The target is an Lrp/AsnC ligand binding domain-containing protein from Nitrososphaerota.

Target sequence: MNKAFVLLNVKSGYEDSIKDALKKIRGVTISHAIYGKYDFMITMESSTQDELKIDIFALRKMTGVTSTLSMIVIE

Starting antibody Fv, numbered sequentially along each chain: VH: EVKLVESGGGLVQPGGSLKLSCATSGFTFSEHFIYWVRQNSEKRLEWVAFIMPDEEDIFYADIVKGRFTISRDNAKNTLYLQMSRLKSEDTAMYYCTRDEFLDTAGGYPVRQLSDWGQGTLVTVSA VL: DIQMTQTTSSLSASLGDRVTISCRASQDISNYLNWYQQKPDGTVKLLIFYASDLHSGVPSRFSGSGSGTDYSLTISNLEQEDIATYFCQQSYSVSLTFGGGTKLEIL

Structure prediction before any mutation:
């Protein structure tokens, strides 16, 4: 399995809609609302690195997401 | 308005080469997946290659790997397909398409080929 | 690769009719299924995405349904402009695949 950690920032008022959407997005296995520089921390998994990259890009396209930071796991 | 305009098609002998171009306008080229998709004489559609917005991630269908090269020129908002060692089964109308993430009714984005060019015909014949 | 099958390659219908075009995937594609219209002049337009979501500007007489491996496009109240070939396409995998198309002719 190919894995990544992704941090998201969201527009004020989109927190609940993003939380709900993250439950439905392919590859998102864990999500947490967090306090700090970012609003959410999520774990993504995919069977190939190519699919992982496409799935991470989809997070950037969610309505209300203002920025992302992704960290690809190298094991 | 989103536009994709393909060019560079023509008649070529087996083993020959062609370079296709797709000139784009009306959207931010660097933010979208752009595909080459072809339609053969039996009207079957096949994806050929695509490039992610970051220019480093390039994908090919197995049937064209090693023979075709996709590339882009961000300054010209133009996508290219260099085709080499062409075969008769490469005869097709070649379309340039924009893959766009659109929100579902549930509020999350999914992929689809939202905009298509008019196509450019490639004929490989001895 | 995920195979997409449209068993009906052509069909004929009359203006005002309701028609249904079927599409089957070789595995569960979780509604990652799109429908395209190709007019006789070669112009291709997106109709439906995510199995049932209508793309902007598409008439409401077009609708999509299905889940898992079995999907359908329904066209109600057929109009002359609906003469076209209709393709399903899965976006579940990186390797996008299309059905063979269903050509609609109006009597």
């Amino acid at each position: 399995m190919n894995k990544a950690f992704v941090l998201l920032n969201v527009k004020s008022g989109y927190e609940d809609s993003i939380k709900d959407a993250l439950k439905k997005i392919r590859g998102v296995t864990i999500s947490h609302a967090i306090y700090g520089k970012y609003d959410f921390m999520i774990t993504m998994e995919s069977s190939t690195q190519d699919e992982l990259k496409i799935d991470i890009f989809a997070l950037r396209k969610m309505t209300g997401v203002t920025s992302t930071l992704s960290m690809i796991v190298i094991e | 308005e989103v536009k994709l305009v393909e060019s560079g098609g023509g008649l070529v002998q087996p083993g020959g080469s062609l370079k296709l171009s797709c000139a784009t306008s009306g959207f931010t080229f660097s933010e979208h997946f752009i595909y080459w998709v072809r339609q053969n004489s039996e009207k079957r559609l096949e994806w050929v290659a695509f490039i992610m917005p970051d220019e480093e991630d390039i994908f090919y269908a197995d049937i064209v790997k090693g023979r075709f090269t996709i590339s882009r020129d961000n300054a010209k908002n133009t996508l290219y397909l260099q085709m080499s060692r062409l075969k008769s089964e490469d005869t097709a109308m070649y379309y340039c398409t924009r893959d766009e993430f659109l929100d579902t009714a549930g509020g999350y984005p999914v992929r689809q080929l939202s905009d298509w060019g008019q196509g450019t015909l490639v004929t490989v014949s001895a | 690769d995920i195979q997409m099958t449209q068993t009906t390659s052509s069909l004929s219908a009359s203006l005002g009719d309701r028609v249904t075009i079927s599409c089957r995937a070789s595995q569960d594609i979780s509604n990652y299924l799109n429908w395209y219209q190709q007019k006789p002049d070669g112009t291709v337009k997106l109709l439906i995405f995510y199995a049932s979501d209508l793309h902007s500007g598409v008439p409401s007489r077009f609708s999509g349904s299905g889940s898992g491996t079995d999907y359908s496009l329904t066209i109600s109240n057929l109009e002359q402009e609906d003469i076209a070939t209709y393709f399903c396409q899965q976006s579940y995998s990186v390797s996008l695949t299309f059905g063979g198309g269903t050509k609609l002719e109006i009597l």

All structures and outcomes here are computed predictions, not laboratory measurements.

## Trial 1

VH P53 and F101 rest on target F57, VH D103 hydrogen-bonds to target T63, and VL Y32 grazes target K24 and R26. Would VH P53->D + VH F101->Y + VH D103->L + VL Y32->E hold the target more firmly?

Prediction: No, about as firmly as before. VH D53 gains a salt bridge to target R60 while VH L103 loses the hydrogen bond, so the effects may cancel.

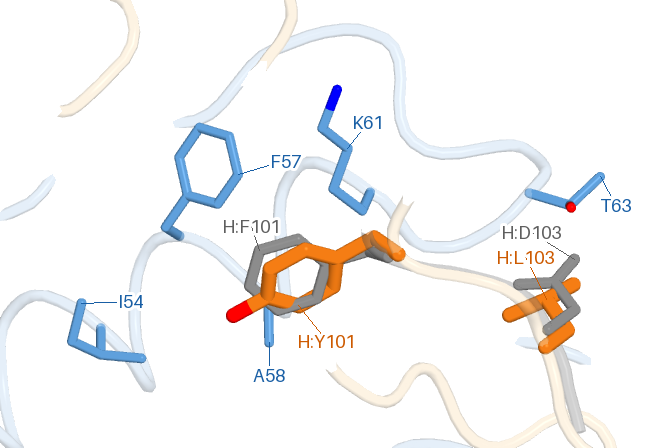
VH F101->Y + VH D103->L near target F57, K61 and T63, with old side chains gray, new ones orange and target residues blue. Throughout, dashed lines are the polar contacts of just the one model drawn; the text goes by what most predictions agree on, which may be fewer bonds.

## Trial 2

VH M52 and R111 touch target I54, VL Y92 has a backbone hydrogen bond to target R26, and VH D99 has no steady contact. Would VH M52->L + VH D99->Q + VH R111->K + VL Y92->N bind weaker or stronger?

Prediction: Probably neither, so the starting design stays. Packing on target I54 loosens, while VL N92 hydrogen-bonds to target R26.

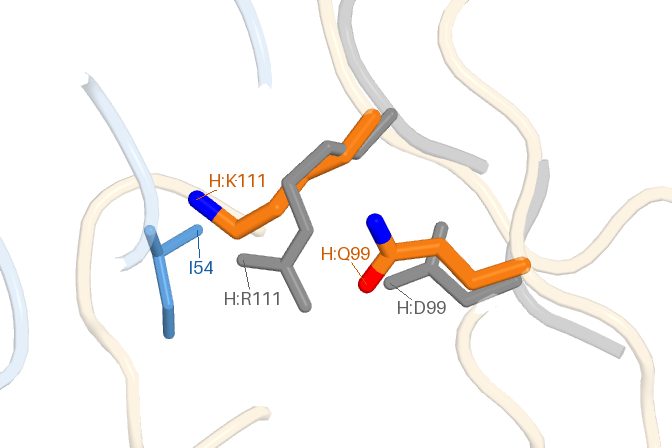
VH R111->K + VH D99->Q near target I54.

## Trial 3

VH D57 salt-bridges target K53, VH P109 lies against target A58, K61 and M62, and VH D103 and VL Y92 bond to target T63 and R26 respectively. Would VH D57->N + VH D103->E + VH P109->L + VL Y92->W improve binding?

Prediction: Yes, an improvement, and all four carry forward. VH N57 and E103 hydrogen-bond to the same partners, VH L109 touches target K61 and M62, and VL W92 adds packing on target R26. Tryptophan's broad ring may suit arginine, though no mutation is isolated here.

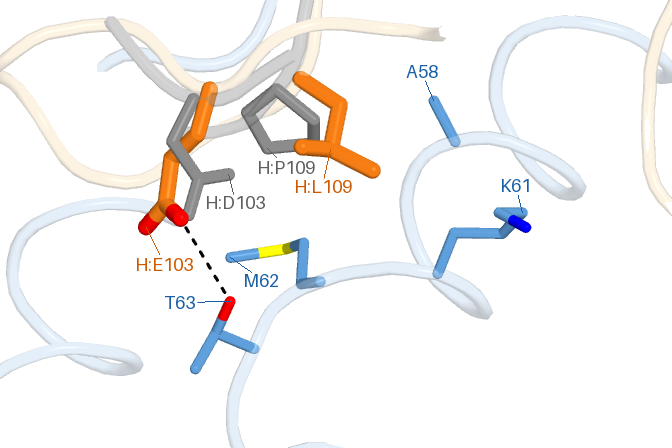
VH P109->L + VH D103->E near target A58, K61, M62 and T63.

## Trial 4

VH F33, P53 and R111 together cover target I54 and F57, and VL Y32 leans on target R26. What is VH F33->D + VH P53->V + VH R111->M + VL Y32->W likely to do to binding?

Prediction: Likely diminish it greatly. No reliable pose emerges, perhaps because aspartate brings charge to a hydrophobic patch.

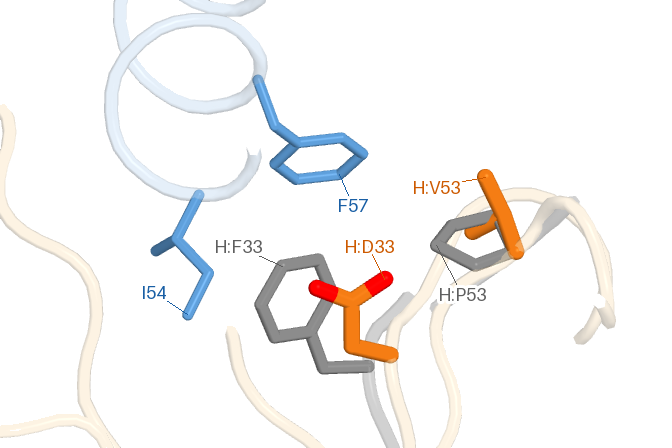
VH F33->D + VH P53->V laid onto the earlier pose near target I54 and F57.

## Trial 5

VH M52 and P53 touch target F57, VH G106 grazes target A21, and VL W92 covers target R26. Would VH M52->L + VH P53->D + VH G106->L + VL W92->Y hold on more firmly?

Prediction: No, less firmly. VH D53 salt-bridges target R60 and K61, but lost packing on target F57 and R26 may outweigh that gain.

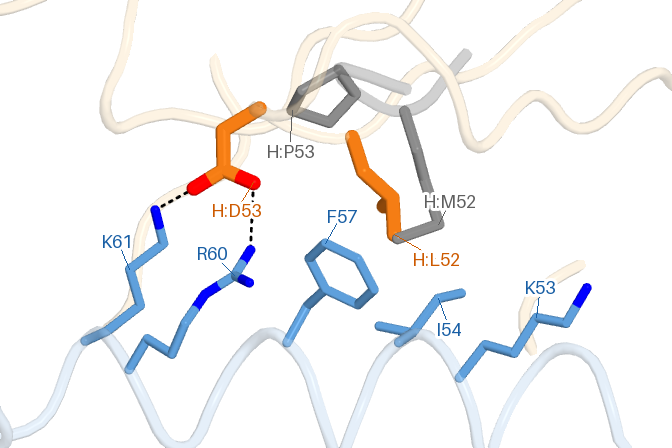
VH M52->L + VH P53->D near target I54, F57, R60 and K61.

## Trial 6

VL Y32 and W92 both meet target R26, while VH A105 and G106 make little contact. Would VH A105->P + VH G106->L + VL Y32->R + VL W92->F bind weaker or stronger?

Prediction: Much weaker, most likely, with no dependable pose. VL R32 may repel target R26, or the VH mutations may distort CDR-H3.

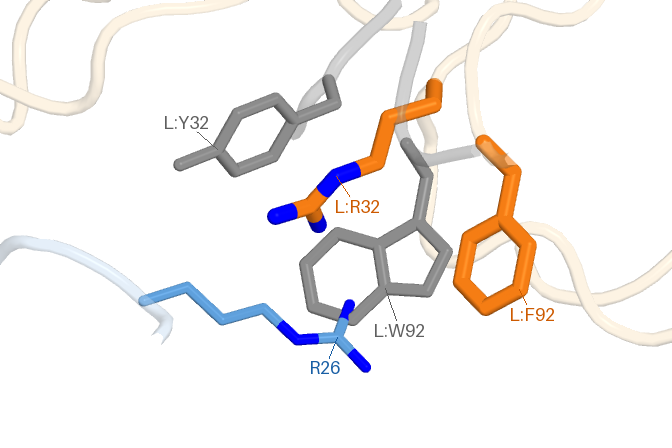
VL W92->F + VL Y32->R near target R26.

## Trial 7

VH G106 and G107 skim target A21, VH Y108 lies on target A21, K24 and I25, and VH R111 touches target I54. Would VH G106->A + VH G107->E + VH Y108->F + VH R111->D improve binding?

Prediction: No, a large setback. The binder's placement becomes uncertain; possibly CDR-H3 needs its flexible glycines or tolerates added negative charge poorly.

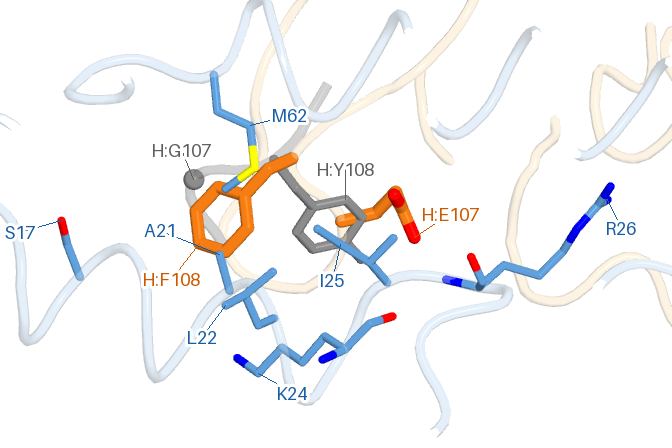
VH Y108->F + VH G107->E laid onto the earlier pose near target A21, K24 and I25.

## Trial 8

VH N57 bonds to target K53, VH V110 has no steady partner, VH R111 touches target I54, and VL V94 meets target D50, E51 and I54. What is VH N57->Y + VH V110->H + VH R111->L + VL V94->I likely to do to binding?

Prediction: Likely diminish it sharply. Without a trustworthy pose, contacts cannot explain why.

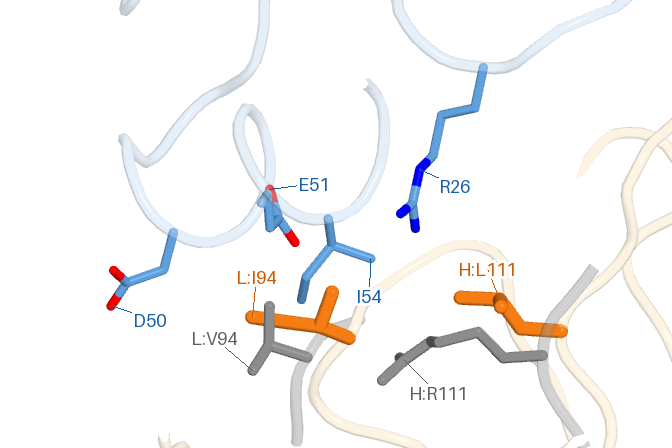
VL V94->I + VH R111->L near target D50, E51 and I54.

## Trial 9

VH F59 and VL V94 touch target D50, VH F101 meets target F57 and A58, and VL W92 covers target R26. Would VH F59->R + VH F101->I + VL W92->E + VL V94->Y grip more firmly?

Prediction: No, far less firmly, and no clear pose forms. The new charges look complementary, but removing three aromatic side chains may cost more.

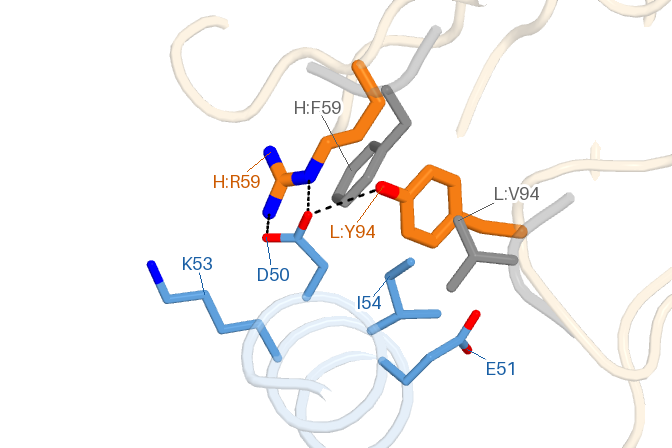
VL V94->Y + VH F59->R near target D50, E51, K53 and I54.

## Trial 10

VH F50 and F59 touch target I54 and D50 respectively, while VH Y108 and L109 reach target K24, M62 and their neighbors. Would VH F50->P + VH F59->E + VH Y108->E + VH L109->F bind weaker or stronger?

Prediction: Far weaker, most likely, with the pose unresolved. Proline may disturb its strand, and VH E59 may repel target D50.

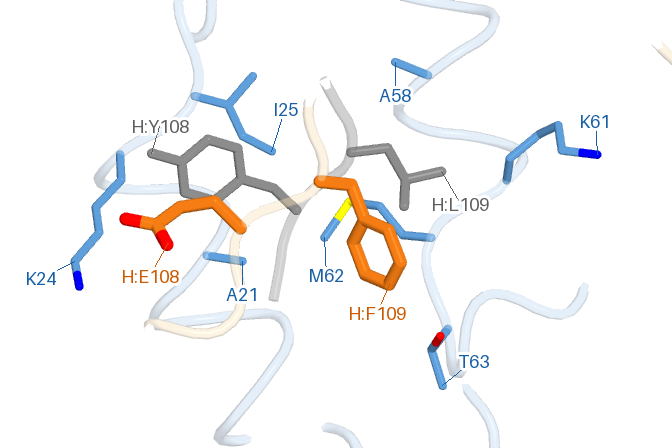
VH Y108->E + VH L109->F laid onto the earlier pose near target K24, I25, K61 and M62.

## Trial 11

VL Y32, in CDR-L1, rests against target R26. Would VL Y32->E improve on the best design so far?

Prediction: No, a setback. The glutamate only brushes target R26, which now lies near the similarly charged VH R111. Ring packing seems more useful here than an opposite charge that forms no salt bridge.

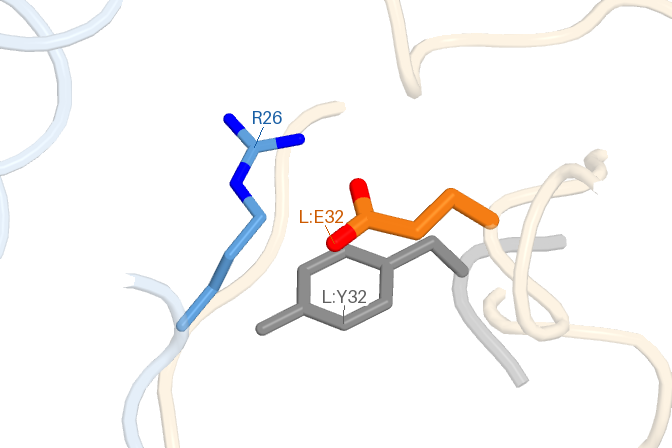
VL Y32->E near target R26.

## Trial 12

VL W92, in CDR-L3, holds target R26 through packing and a backbone hydrogen bond. What is VL W92->H likely to do to binding?

Prediction: Likely nothing, so tryptophan stays. Histidine keeps the backbone bond and adds another hydrogen bond, perhaps offsetting the lost packing.

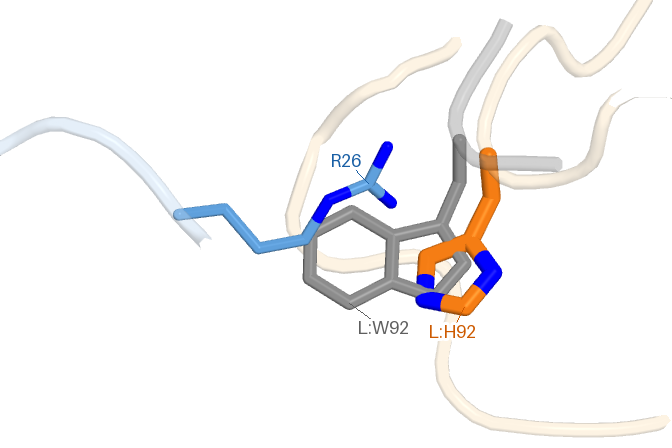
VL W92->H near target R26.

## Trial 13

VH T104, in CDR-H3, has no steady target contact. Would VH T104->S hold the target more firmly?

Prediction: Yes, more firmly, and it carries forward. Serine makes no steady contact either, but VH E31 and G106 gain backbone hydrogen bonds to target K61 and K24 respectively, while contacts with target T63 and I25 drop away. The smaller residue may let the loop settle differently.

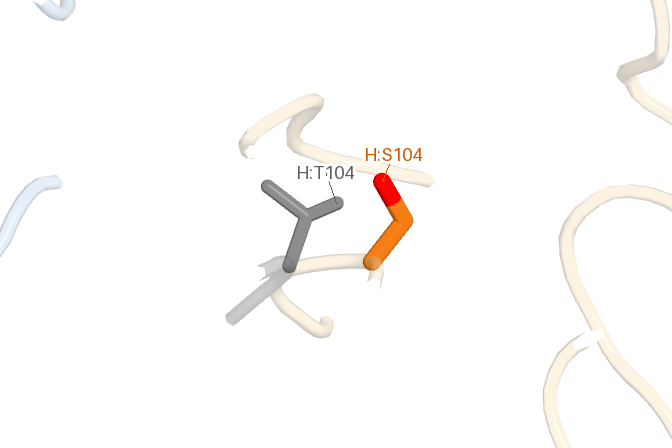
VH T104->S, with no target residue close enough to draw.

## Trial 14

VH F33, in CDR-H1, spans target I54 and F57. Would VH F33->L bind weaker or stronger?

Prediction: Much weaker, most likely. Leucine reaches only target F57, probably leaving the hydrophobic patch less well covered in this design.

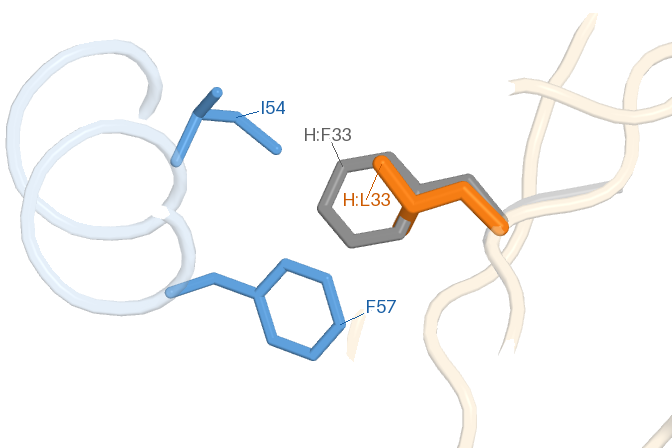
VH F33->L near target I54 and F57.

## Trial 15

VH F33 touches target I54 and F57, whereas VH I58, VH D99 and VL H55 lack steady contacts. Would VH F33->L + VH I58->K + VH D99->A + VL H55->K improve binding?

Prediction: Yes, an improvement, and all four carry forward. VH L33 again reaches only target F57, but VH M52 now packs against target I54, and VH F59 against target K53. Since leucine alone hurts, one or more of its companions apparently compensates, perhaps by repositioning the loops.

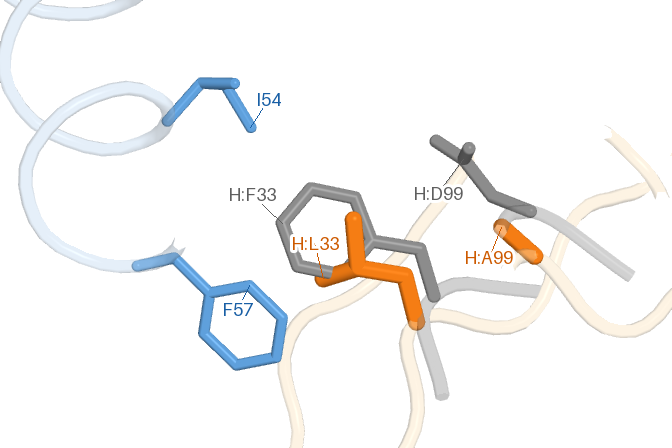
VH F33->L + VH D99->A near target I54 and F57.

## Trial 16

VH E31 bonds to target K61, VH F50 covers target I54, VL Y32 grazes target K24, and VL V94 meets target D50 and E51. What is VH E31->D + VH F50->V + VL Y32->S + VL V94->Y likely to do to binding?

Prediction: Likely diminish it. VL Y94 adds hydrogen bonds to target D50 and E51, but the smaller VH V50 and VL S32 lose contact, which may matter more.

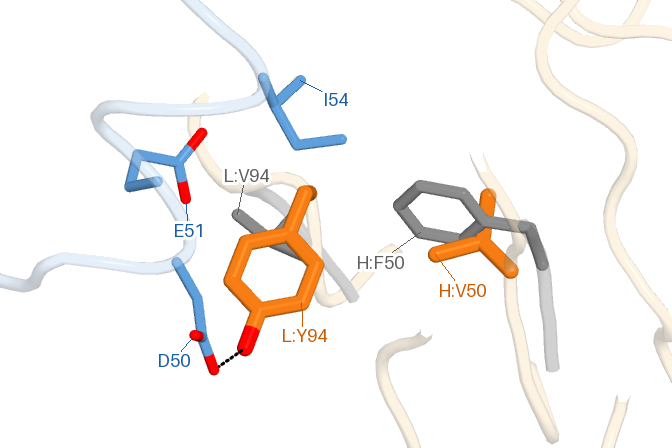
VL V94->Y + VH F50->V near target D50, E51 and I54.

## Trial 17

VH F59 lies on target D50 and K53, VH E103 again bonds to target T63, VH R111 skims target I54, and VL W92 covers target R26. Would VH F59->Y + VH E103->Y + VH R111->Q + VL W92->Q hold on more firmly?

Prediction: No, less firmly. VH Y103 packs against target T63, but lost contacts with target K53 and reduced packing on target R26 may outweigh this.

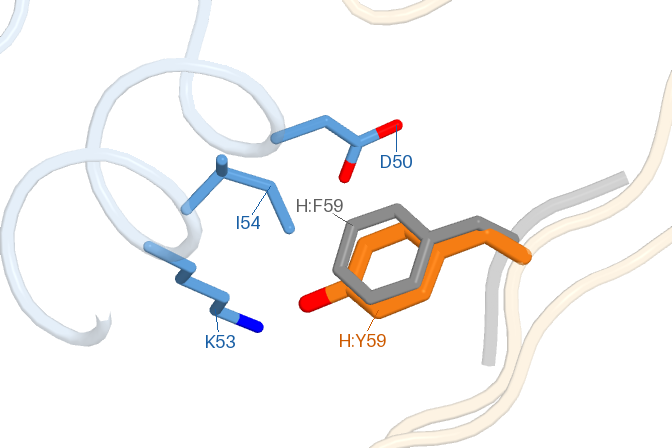
VH F59->Y near target D50, K53 and I54.

## Trial 18

VH E31 bonds to target K61, VH L33 touches target F57, and VL W92 and V94 together cover target R26, D50 and E51. Would VH E31->Q + VH L33->R + VL W92->D + VL V94->H bind weaker or stronger?

Prediction: Far weaker, most likely, with no credible pose. Replacing two packing residues with charged ones is a plausible cause.

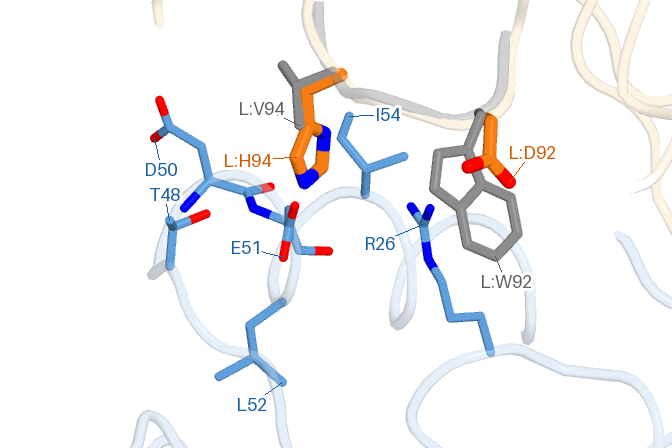
VL V94->H + VL W92->D laid onto the earlier pose near target R26, D50 and E51.

## What the predictions favor

The best design combines trials 3, 13 and 15. It is predicted to bind far better than the start, with moderate confidence in its interface.

Final sequence: VH: EVKLVESGGGLVQPGGSLKLSCATSGFTFSEHLIYWVRQNSEKRLEWVAFIMPDEENKFYADIVKGRFTISRDNAKNTLYLQMSRLKSEDTAMYYCTRAEFLESAGGYLVRQLSDWGQGTLVTVSA VL: DIQMTQTTSSLSASLGDRVTISCRASQDISNYLNWYQQKPDGTVKLLIFYASDLKSGVPSRFSGSGSGTDYSLTISNLEQEDIATYFCQQSWSVSLTFGGGTKLEIL

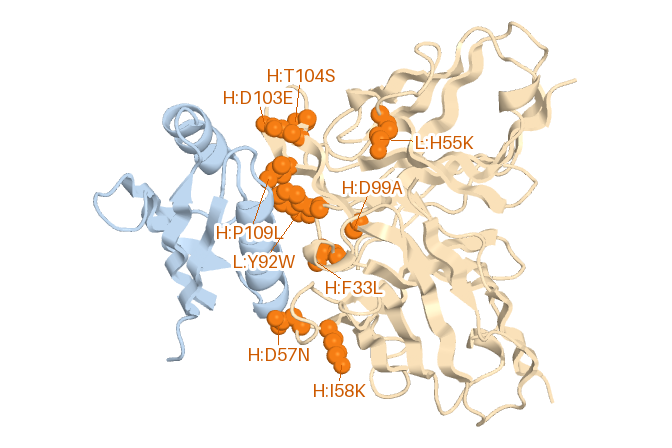
The final complex, with the target pale blue, the binder pale orange and mutated side chains as orange spheres.

The predictions favor hydrophobic cover over target I54 and F57, supplied by VH L33, F50, M52, P53 and F101, with VH L109 on nearby target M62. Charged target residues also take packing: VL W92 on target R26, where histidine does about as well, VH Y108 on target K24, and VH F59 and VL V94 around target D50. Polar VH N57 and E103 hydrogen-bond to target K53 and T63, and serine is preferred to threonine at VH 104 despite making no steady contact.

The predictions disfavor glutamate at VL 32, and leucine at VH 33 without its companion mutations. Charge at VH 33, a smaller residue at VH 50 and replacement of the CDR-H3 glycines also look risky, though that evidence comes only from combined mutations.